# Substitutions in a minibinder against Burkholderia 2-aminoadipate transaminase

The target is 2-aminoadipate transaminase from Burkholderia.

Target sequence: MFEDNLARMTRTIEACFPPGTKVSRPAGGFVLWLELPKRFDSRALFDAALEQGICFAPGDIFSASRRFRHCLRLSAGHVWNEHIEDGVRCLGRLAQAQLAR

Starting binder sequence: MLTEEEKLKQILDVLEALNEEVKKAIKKLKKVKKSGDKKKEKKLIKELKNYVKTYKHYFRKFFAIKPFIKSKEFDDKLDLLLKLIKELEREVN

Predicted starting complex, target first:
Amino acid sequence: MFEDNLARMTRTIEACFPPGTKVSRPAGGFVLWLELPKRFDSRALFDAALEQGICFAPGDIFSASRRFRHCLRLSAGHVWNEHIEDGVRCLGRLAQAQLAR
Amino acid sequence: MLTEEEKLKQILDVLEALNEEVKKAIKKLKKVKKSGDKKKEKKLIKELKNYVKTYKHYFRKFFAIKPFIKSKEFDDKLDLLLKLIKELEREVN
């Protein structure tokens, strides 16, 4: 179940997130780590996504040096459904909108 | 679409993840202070001051929602989070 969720989430990310986004799966968890282009600001994405009712773990919380500012972590611990897929697609659109500015 | 309570739980998860990183950072600062390496200490304090700002950013999101959710669990977790940020502020000042 969670392996299928990770696969579906990865495909959705690859389809909807900005070009150059790298997706990895840290060992020992059901999470995906996304590294977006360097100019990306995950804190700004978090604020925009929260207004749409979507949350994730922004990269700026994982380092005091701001080295992960352009990164984020998505949880795949939920049962995959159209609601979660739509949320990931919305995140991708919001991320692309940020970078287009 | 998340309910307000679900949003609060998700923001709390973000703050708890940040909490674990802050604990590591405080331990590292204490080791650096003990070593006497003032160059490393100054650099680390500067980075941790940025972390205080990050912590407060996500705390404001939590506080915007928390007053509308009546829960002893969230109140207890809020108290623990406030203690940690106060400790971090002491360590970097």
């Amino acid at each position: 179940m969670f392996e299928d969720n990770l696969a579906r989430m990865t495909r959705t990310i690859e389809a909807c997130f900005p070009p150059g986004t790298k997706v990895s799966r840290p060992a020992g968890g059901f999470v995906l780590w996304l590294e977006l282009p360097k100019r990306f600001d995950s804190r700004a994405l978090f604020d925009a996504a929260l207004e749409q009712g979507i949350c994730f773990a922004p990269g700026d919380i994982f380092s005091a040096s701001r080295r992960f500012r352009h990164c984020l972590r998505l949880s795949a611990g939920h049962v995959w459904n159209e609601h979660i897929e739509d949320g990931v697609r919305c995140l991708g659109r919001l991320a692309q909108a940020q970078l287009a500015r | 679409m998340l309910t307000e309570e679900e949003k609060l739980k998700q923001i709390l998860d973000v703050l708890e993840a940040l909490n674990e990183e802050v604990k590591k950072a405080i331990k590292k600062l204490k080791k650096v202070k003990k070593s006497g390496d003032k160059k490393k200490e100054k650099k680390l304090i500067k980075e941790l001051k940025n972390y205080v700002k990050t912590y407060k950013h996500y705390f404001r999101k939590f506080f915007a929602i928390k007053p509308f959710i009546k829960s002893k669990e969230f109140d207890d977790k809020l108290d623990l989070l406030l203690k940690l940020i106060k400790e971090l502020e002491r360590e970097v000042n």

All structures and binding outcomes here are computed predictions, and none has been tested by experiment.

## Tyr58Phe

Tyr58, in binder helix 2, packs against target Phe46, Pro58, Asp60 and Ile61 and hydrogen-bonds to Asp60. Replacing it with phenylalanine probably brings a large gain in affinity, and this variant becomes the baseline.

Phe58 gives up target Asp60, keeps the other partners and adds Arg43. In helix 1, binder Glu6 gains contacts with target Asn81, His83 and Ile84, while binder Lys7 and Ile11 leave target Leu50. Removing the hydroxyl may let the side chain settle better into a largely nonpolar site.

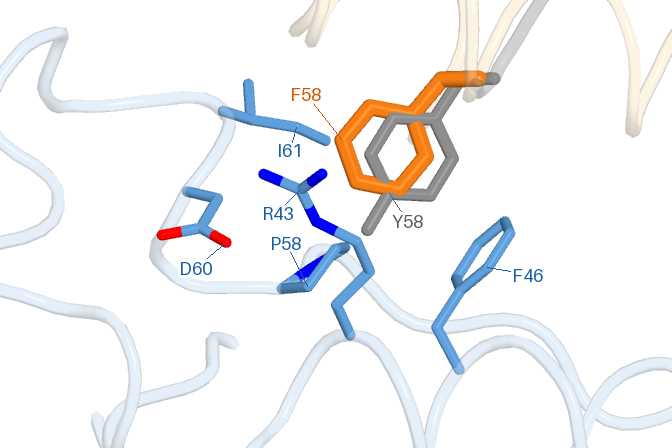
Tyr58Phe beside target Arg43, Phe46, Pro58, Asp60 and Ile61, with the old side chain gray, the new one orange and target residues blue. The close-ups each come from a single predicted structure, whose polar contacts are dashed; the discussion ignores those that don't recur across predictions.

## Phe58Trp

This substitution enlarges the ring that sits against target Arg43, Phe46, Pro58 and Ile61. Computationally, the variant binds much less favorably than the baseline, which keeps Phe58.

Trp58 retains only target Phe46 and Pro58. The binder shifts, and its Glu6 loses target Asn81, His83 and Ile84. The indole is probably too large for the site.

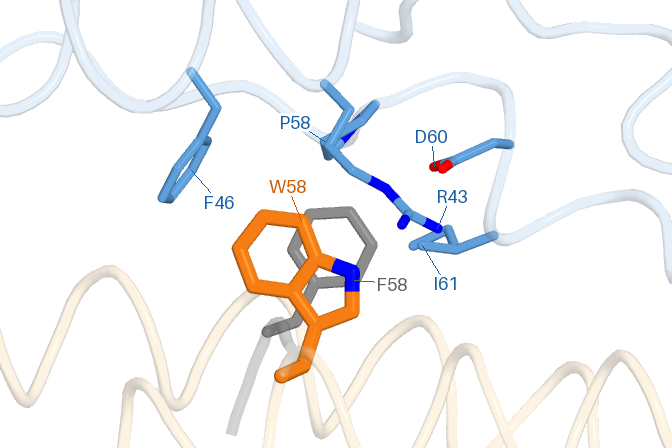
Phe58Trp with target Arg43, Phe46, Pro58, Asp60 and Ile61.

## Glu6Arg

Glu6, in binder helix 1, hydrogen-bonds to target Asn81 and His83 and packs against Ile84. With arginine here, predicted binding falls, and the substitution is dropped.

Arg6 only grazes target His78 and Ile84, and binder Gln10 loses its packing and backbone hydrogen bond with target Cys55. The long cationic side chain may fit poorly enough to dislodge this part of the helix.

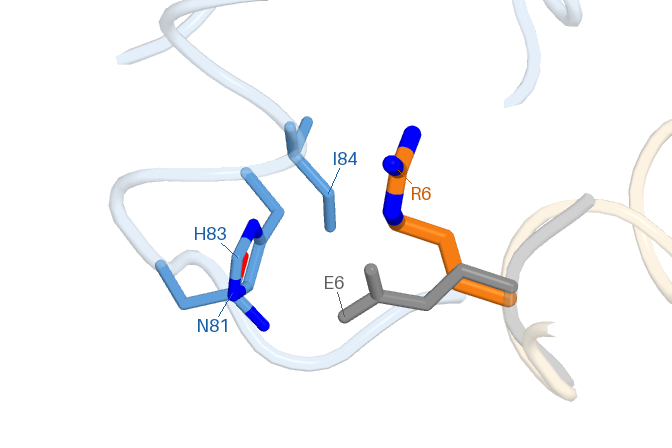
Glu6Arg with target Asn81, His83 and Ile84.

## Glu21Gln

Glu21, farther along binder helix 1, rests on target Ile61 and Phe62. Glutamine probably makes no real difference to affinity, so the baseline stands.

Gln21 keeps both contacts, which suggests that they do not depend on the negative charge.

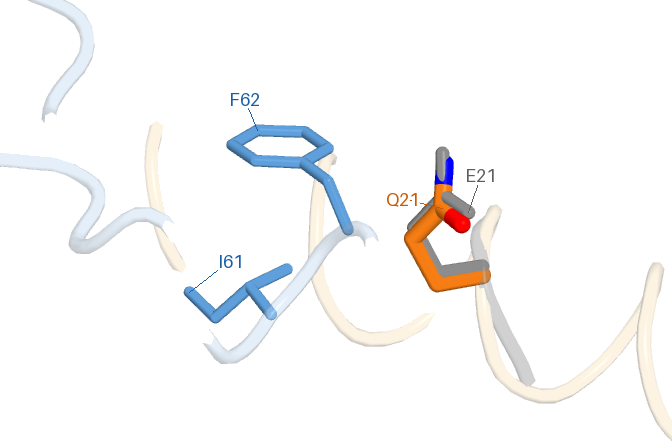
Glu21Gln with target Ile61 and Phe62.

## Lys61Gly

Lys61, in binder helix 2, packs against target Phe46 and Asp47 and forms a salt bridge with Asp47. In the model, the glycine variant binds less favorably than the baseline and is set aside.

Gly61 makes only slight contact with target Leu50. The loss of packing and charge pairing is a likely cause, and glycine may also weaken the helix.

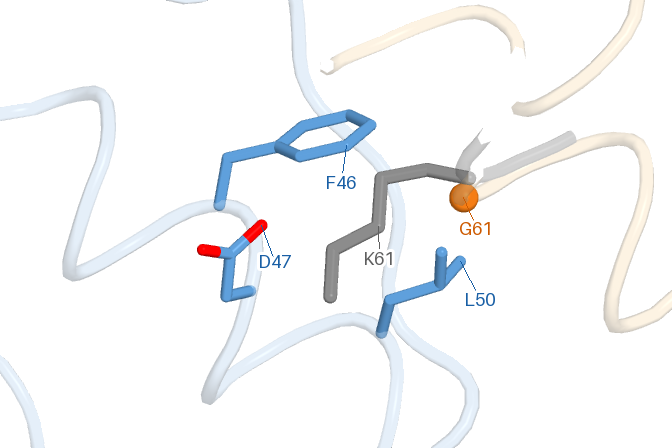
Lys61Gly with target Phe46, Asp47 and Leu50.

## Val14Ile

Val14, in binder helix 1, lies against the target loop at Cys55, Phe56 and Ala57. With isoleucine, predicted binding drops sharply, and valine stays.

Ile14 keeps target Phe56 and Ala57 but loses Cys55, as do binder Ile11 and Phe62. The fit appears so close that one extra carbon pushes several side chains away from the loop.

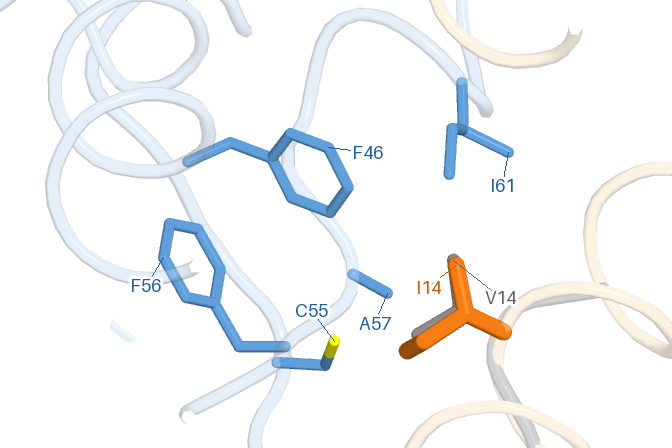
Val14Ile with target Phe46, Cys55, Phe56, Ala57 and Ile61.

## Tyr55His

Tyr55, in binder helix 2, hydrogen-bonds to the backbone of target Ile61. Histidine probably brings a gain in affinity, and the variant, which also carries Phe58, becomes the baseline.

His55 packs against target Ile61 without that bond. Binder Glu47 gains packing on target Ala64 and Ser65, although binder Tyr51 loses its bond to the backbone of target Ser63. The smaller ring may let the helix sit more comfortably against this loop.

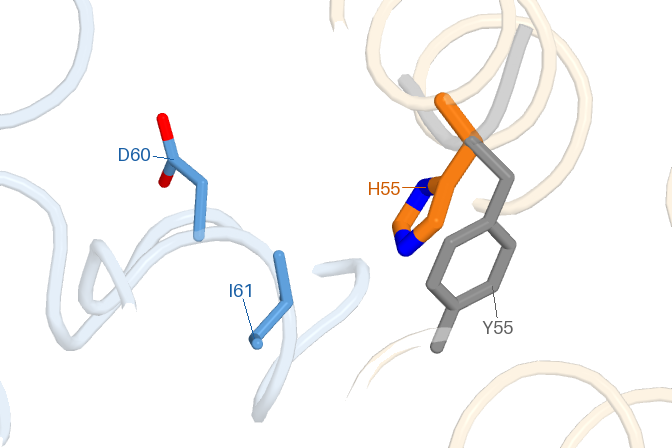
Tyr55His with target Asp60 and Ile61.

## Leu48Tyr

Leu48, in binder helix 2, only brushes target Ala64. The tyrosine variant is computed to bind comparably to the baseline and is not kept.

Tyr48 packs against target Ala64, and binder Lys61 regains its salt bridge with target Asp47, but binder Glu47 loses target Ala64 and Ser65. The gains and losses may cancel.

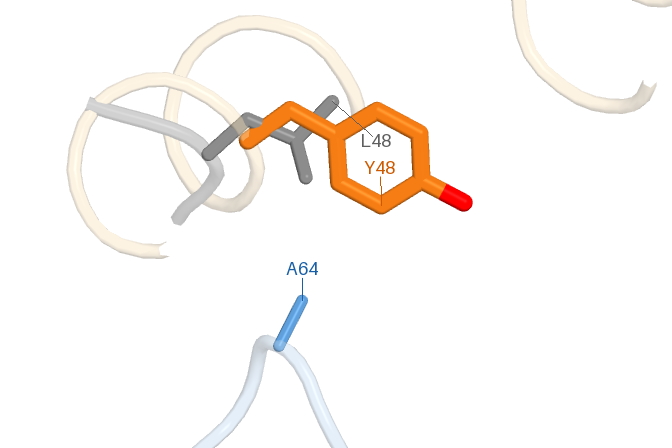
Leu48Tyr with target Ala64.

## Phe58Val

This substitution removes the binder ring that contacts target Arg43, Phe46, Pro58 and Ile61. Predicted binding is essentially flat, and Phe58 remains.

Val58 touches only target Phe46, while binder Met1, Leu2 and Glu6 gain contacts with target His83, Ile84 and His78, respectively, and may compensate. Given the tyrosine and tryptophan results, the site seems to tolerate a small nonpolar side chain better than one exceeding phenylalanine in size.

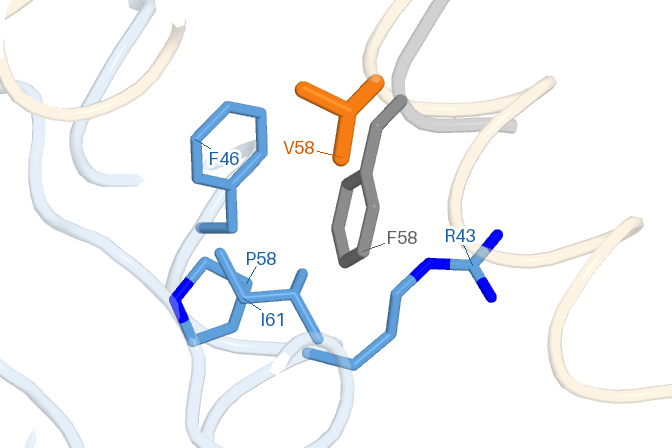
Phe58Val with target Arg43, Phe46, Pro58 and Ile61.

## Glu6Leu

In the current baseline, binder Glu6 hydrogen-bonds to target Asn81 and packs against Ile84. Leucine probably causes a loss in affinity and is not adopted.

Leu6 barely reaches target Asn81 and cannot hydrogen-bond through its side chain. As with arginine, binder Gln10 loses target Cys55, so disturbance of that neighboring contact may be the shared cost.

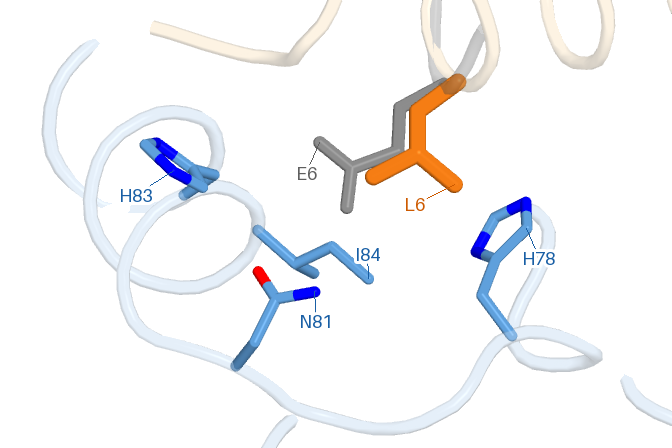
Glu6Leu with target His78, Asn81, His83 and Ile84.

## Glu47Met

Glu47, in binder helix 2, packs against target Ala64 and Ser65. Computationally, the methionine variant binds about as well as the baseline, which is retained.

Met47 makes the same contacts, so this stretch of the target loop seems indifferent to the charge.

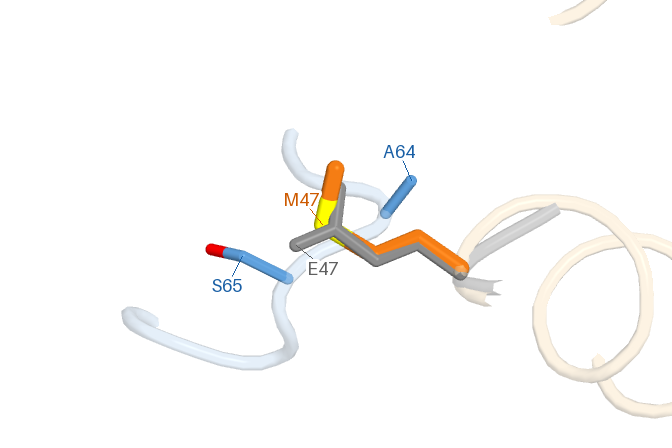
Glu47Met with target Ala64 and Ser65.

## Glu21Lys

This substitution reverses the charge of the binder residue resting on target Ile61 and Phe62. Predicted binding holds level, and Glu21 stays.

Lys21 keeps both partners. Glutamate, glutamine and lysine probably all pack through the methylene groups they have in common.

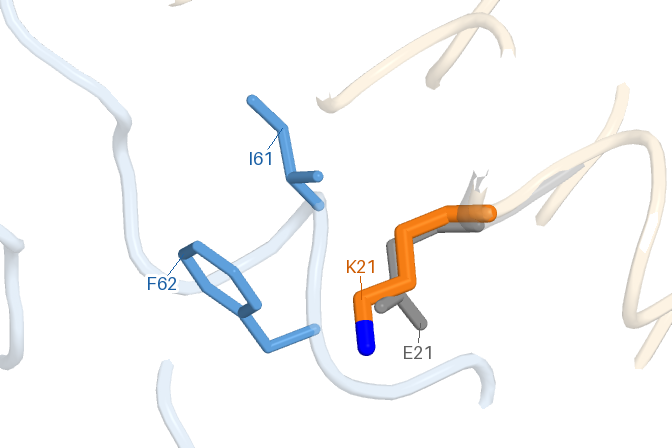
Glu21Lys with target Ile61 and Phe62.

## Lys61Arg

Binder Lys61 now packs against target Phe46 and Asp47 without a salt bridge. Arginine probably leaves affinity much the same and is not carried forward.

Arg61 keeps that packing, adds target Leu50 and forms a salt bridge with Asp47. Together with the glycine result, this suggests that a long side chain matters more than the ion pair.

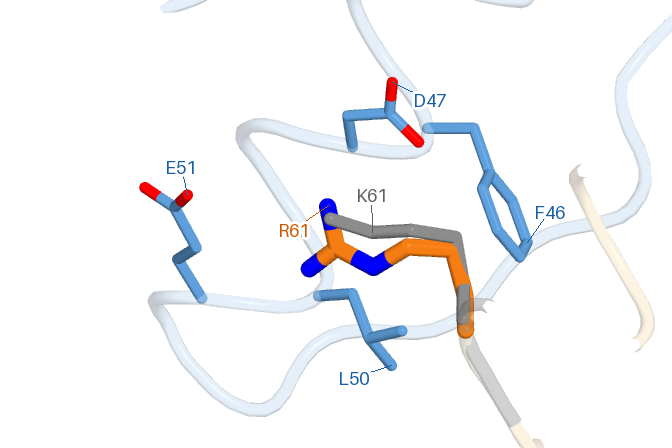
Lys61Arg with target Phe46, Asp47, Leu50 and Glu51.

## Ala17Leu

Ala17, in binder helix 1, lightly touches target Ile61, Phe62 and Arg73. The leucine variant is modelled to bind comparably to the baseline, so alanine is kept.

Leu17 packs against target Ile61 and Phe62, and binder Leu2 gains target Ile54 and Ile84. However, binder Val14 loses target Ala57 and binder Glu6 loses target Ile84, possibly offsetting the added packing.

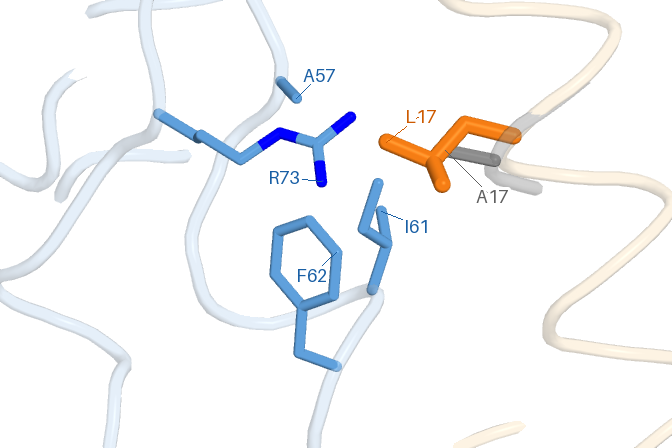
Ala17Leu with target Ala57, Ile61, Phe62 and Arg73.

## Ala17Ile

Isoleucine replaces the same binder alanine near target Ile61, Phe62 and Arg73. Predicted binding is again flat, and the baseline is unchanged.

Ile17 packs against target Phe62 alone. The position appears to have room for a larger nonpolar group without benefiting from one.

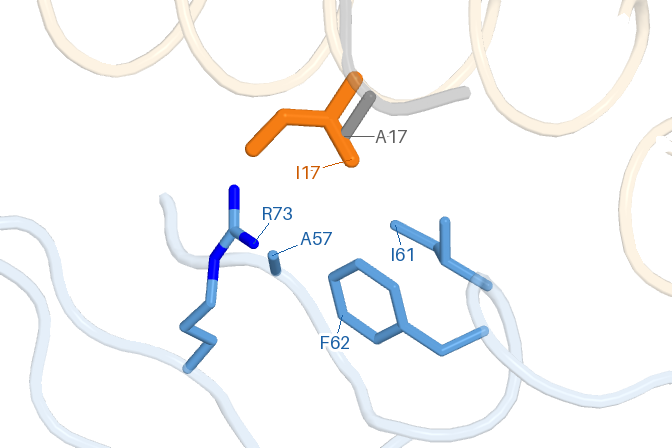
Ala17Ile with target Ala57, Ile61, Phe62 and Arg73.

## Glu47Asp

This substitution shortens the acidic binder side chain lying on target Ala64 and Ser65. It probably has no real effect on affinity, and Glu47 remains.

Asp47 on the binder keeps both contacts, suggesting that this site tolerates changes in length as well as charge.

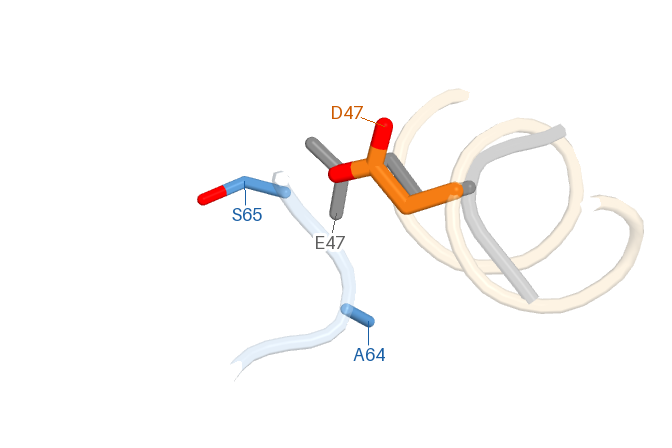
Glu47Asp with target Ala64 and Ser65.

## Glu6Thr

Threonine replaces the binder glutamate that contacts target Asn81 and Ile84. Computationally, this variant binds on a par with the baseline, and Glu6 is retained.

Thr6 packs against target His78 instead, while binder Met1 and Leu2 gain contacts with target His83, Ile54 and Ile84. Unlike arginine and leucine, threonine preserves the contact between binder Gln10 and target Cys55, which may matter more than the bond to Asn81.

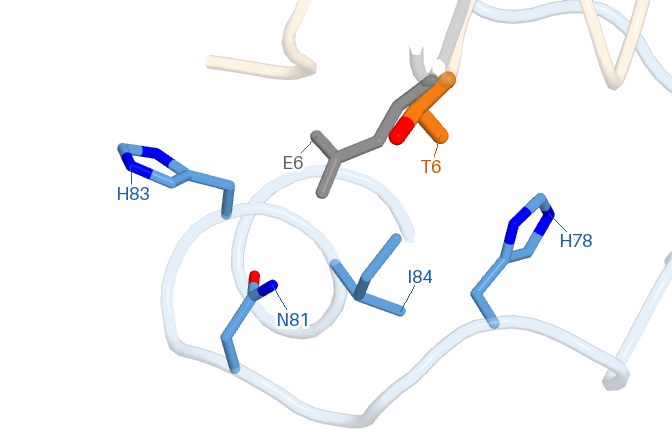
Glu6Thr with target His78, Asn81, His83 and Ile84.

## Final design

The best design carries Tyr58Phe and Tyr55His. It is predicted to bind far better than the starting binder, with a confidently modelled interface.

Final binder sequence: MLTEEEKLKQILDVLEALNEEVKKAIKKLKKVKKSGDKKKEKKLIKELKNYVKTHKHFFRKFFAIKPFIKSKEFDDKLDLLLKLIKELEREVN

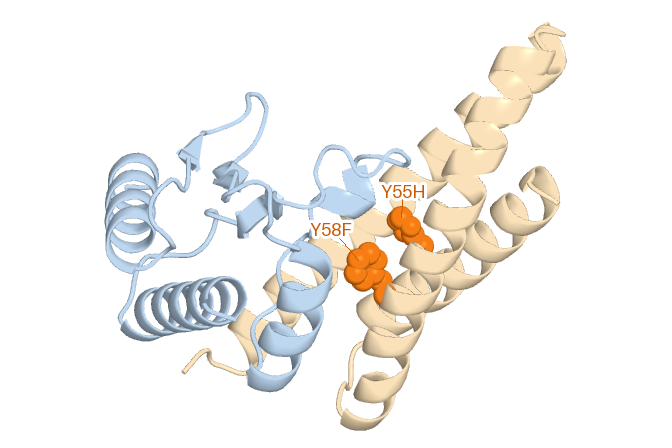
The final complex, with the target pale blue, the binder pale orange and the side chains of Tyr58Phe and Tyr55His as orange spheres.

## What the predictions favor

The predictions favor close, mostly nonpolar packing on target Phe46 and the loop from Cys55 to Phe62. Binder position 58 suits phenylalanine and tolerates valine, whereas tyrosine and tryptophan fare much worse. Position 14 favors valine, with even isoleucine apparently too large. Position 55 favors histidine over tyrosine beside target Ile61, and position 61 favors lysine or arginine over glycine against target Phe46 and Asp47.

At binder position 6, glutamate or threonine is preferred to arginine or leucine. Contact with target Cys55 appears worth protecting, since predicted binding falls whenever binder Gln10 or Val14 loses it. The final model also pairs binder Asp13 with target Arg73, Tyr51 with the target Ile61 backbone, Thr54 with target Arg43 and His57 with target Asp47, although no variant tests these positions.

Binder positions 17, 21, 47 and 48 accept every substitution tried, without predicted gain. Overall, the predictions favor avoiding excess bulk at the tightly packed positions over adding contacts at these permissive ones.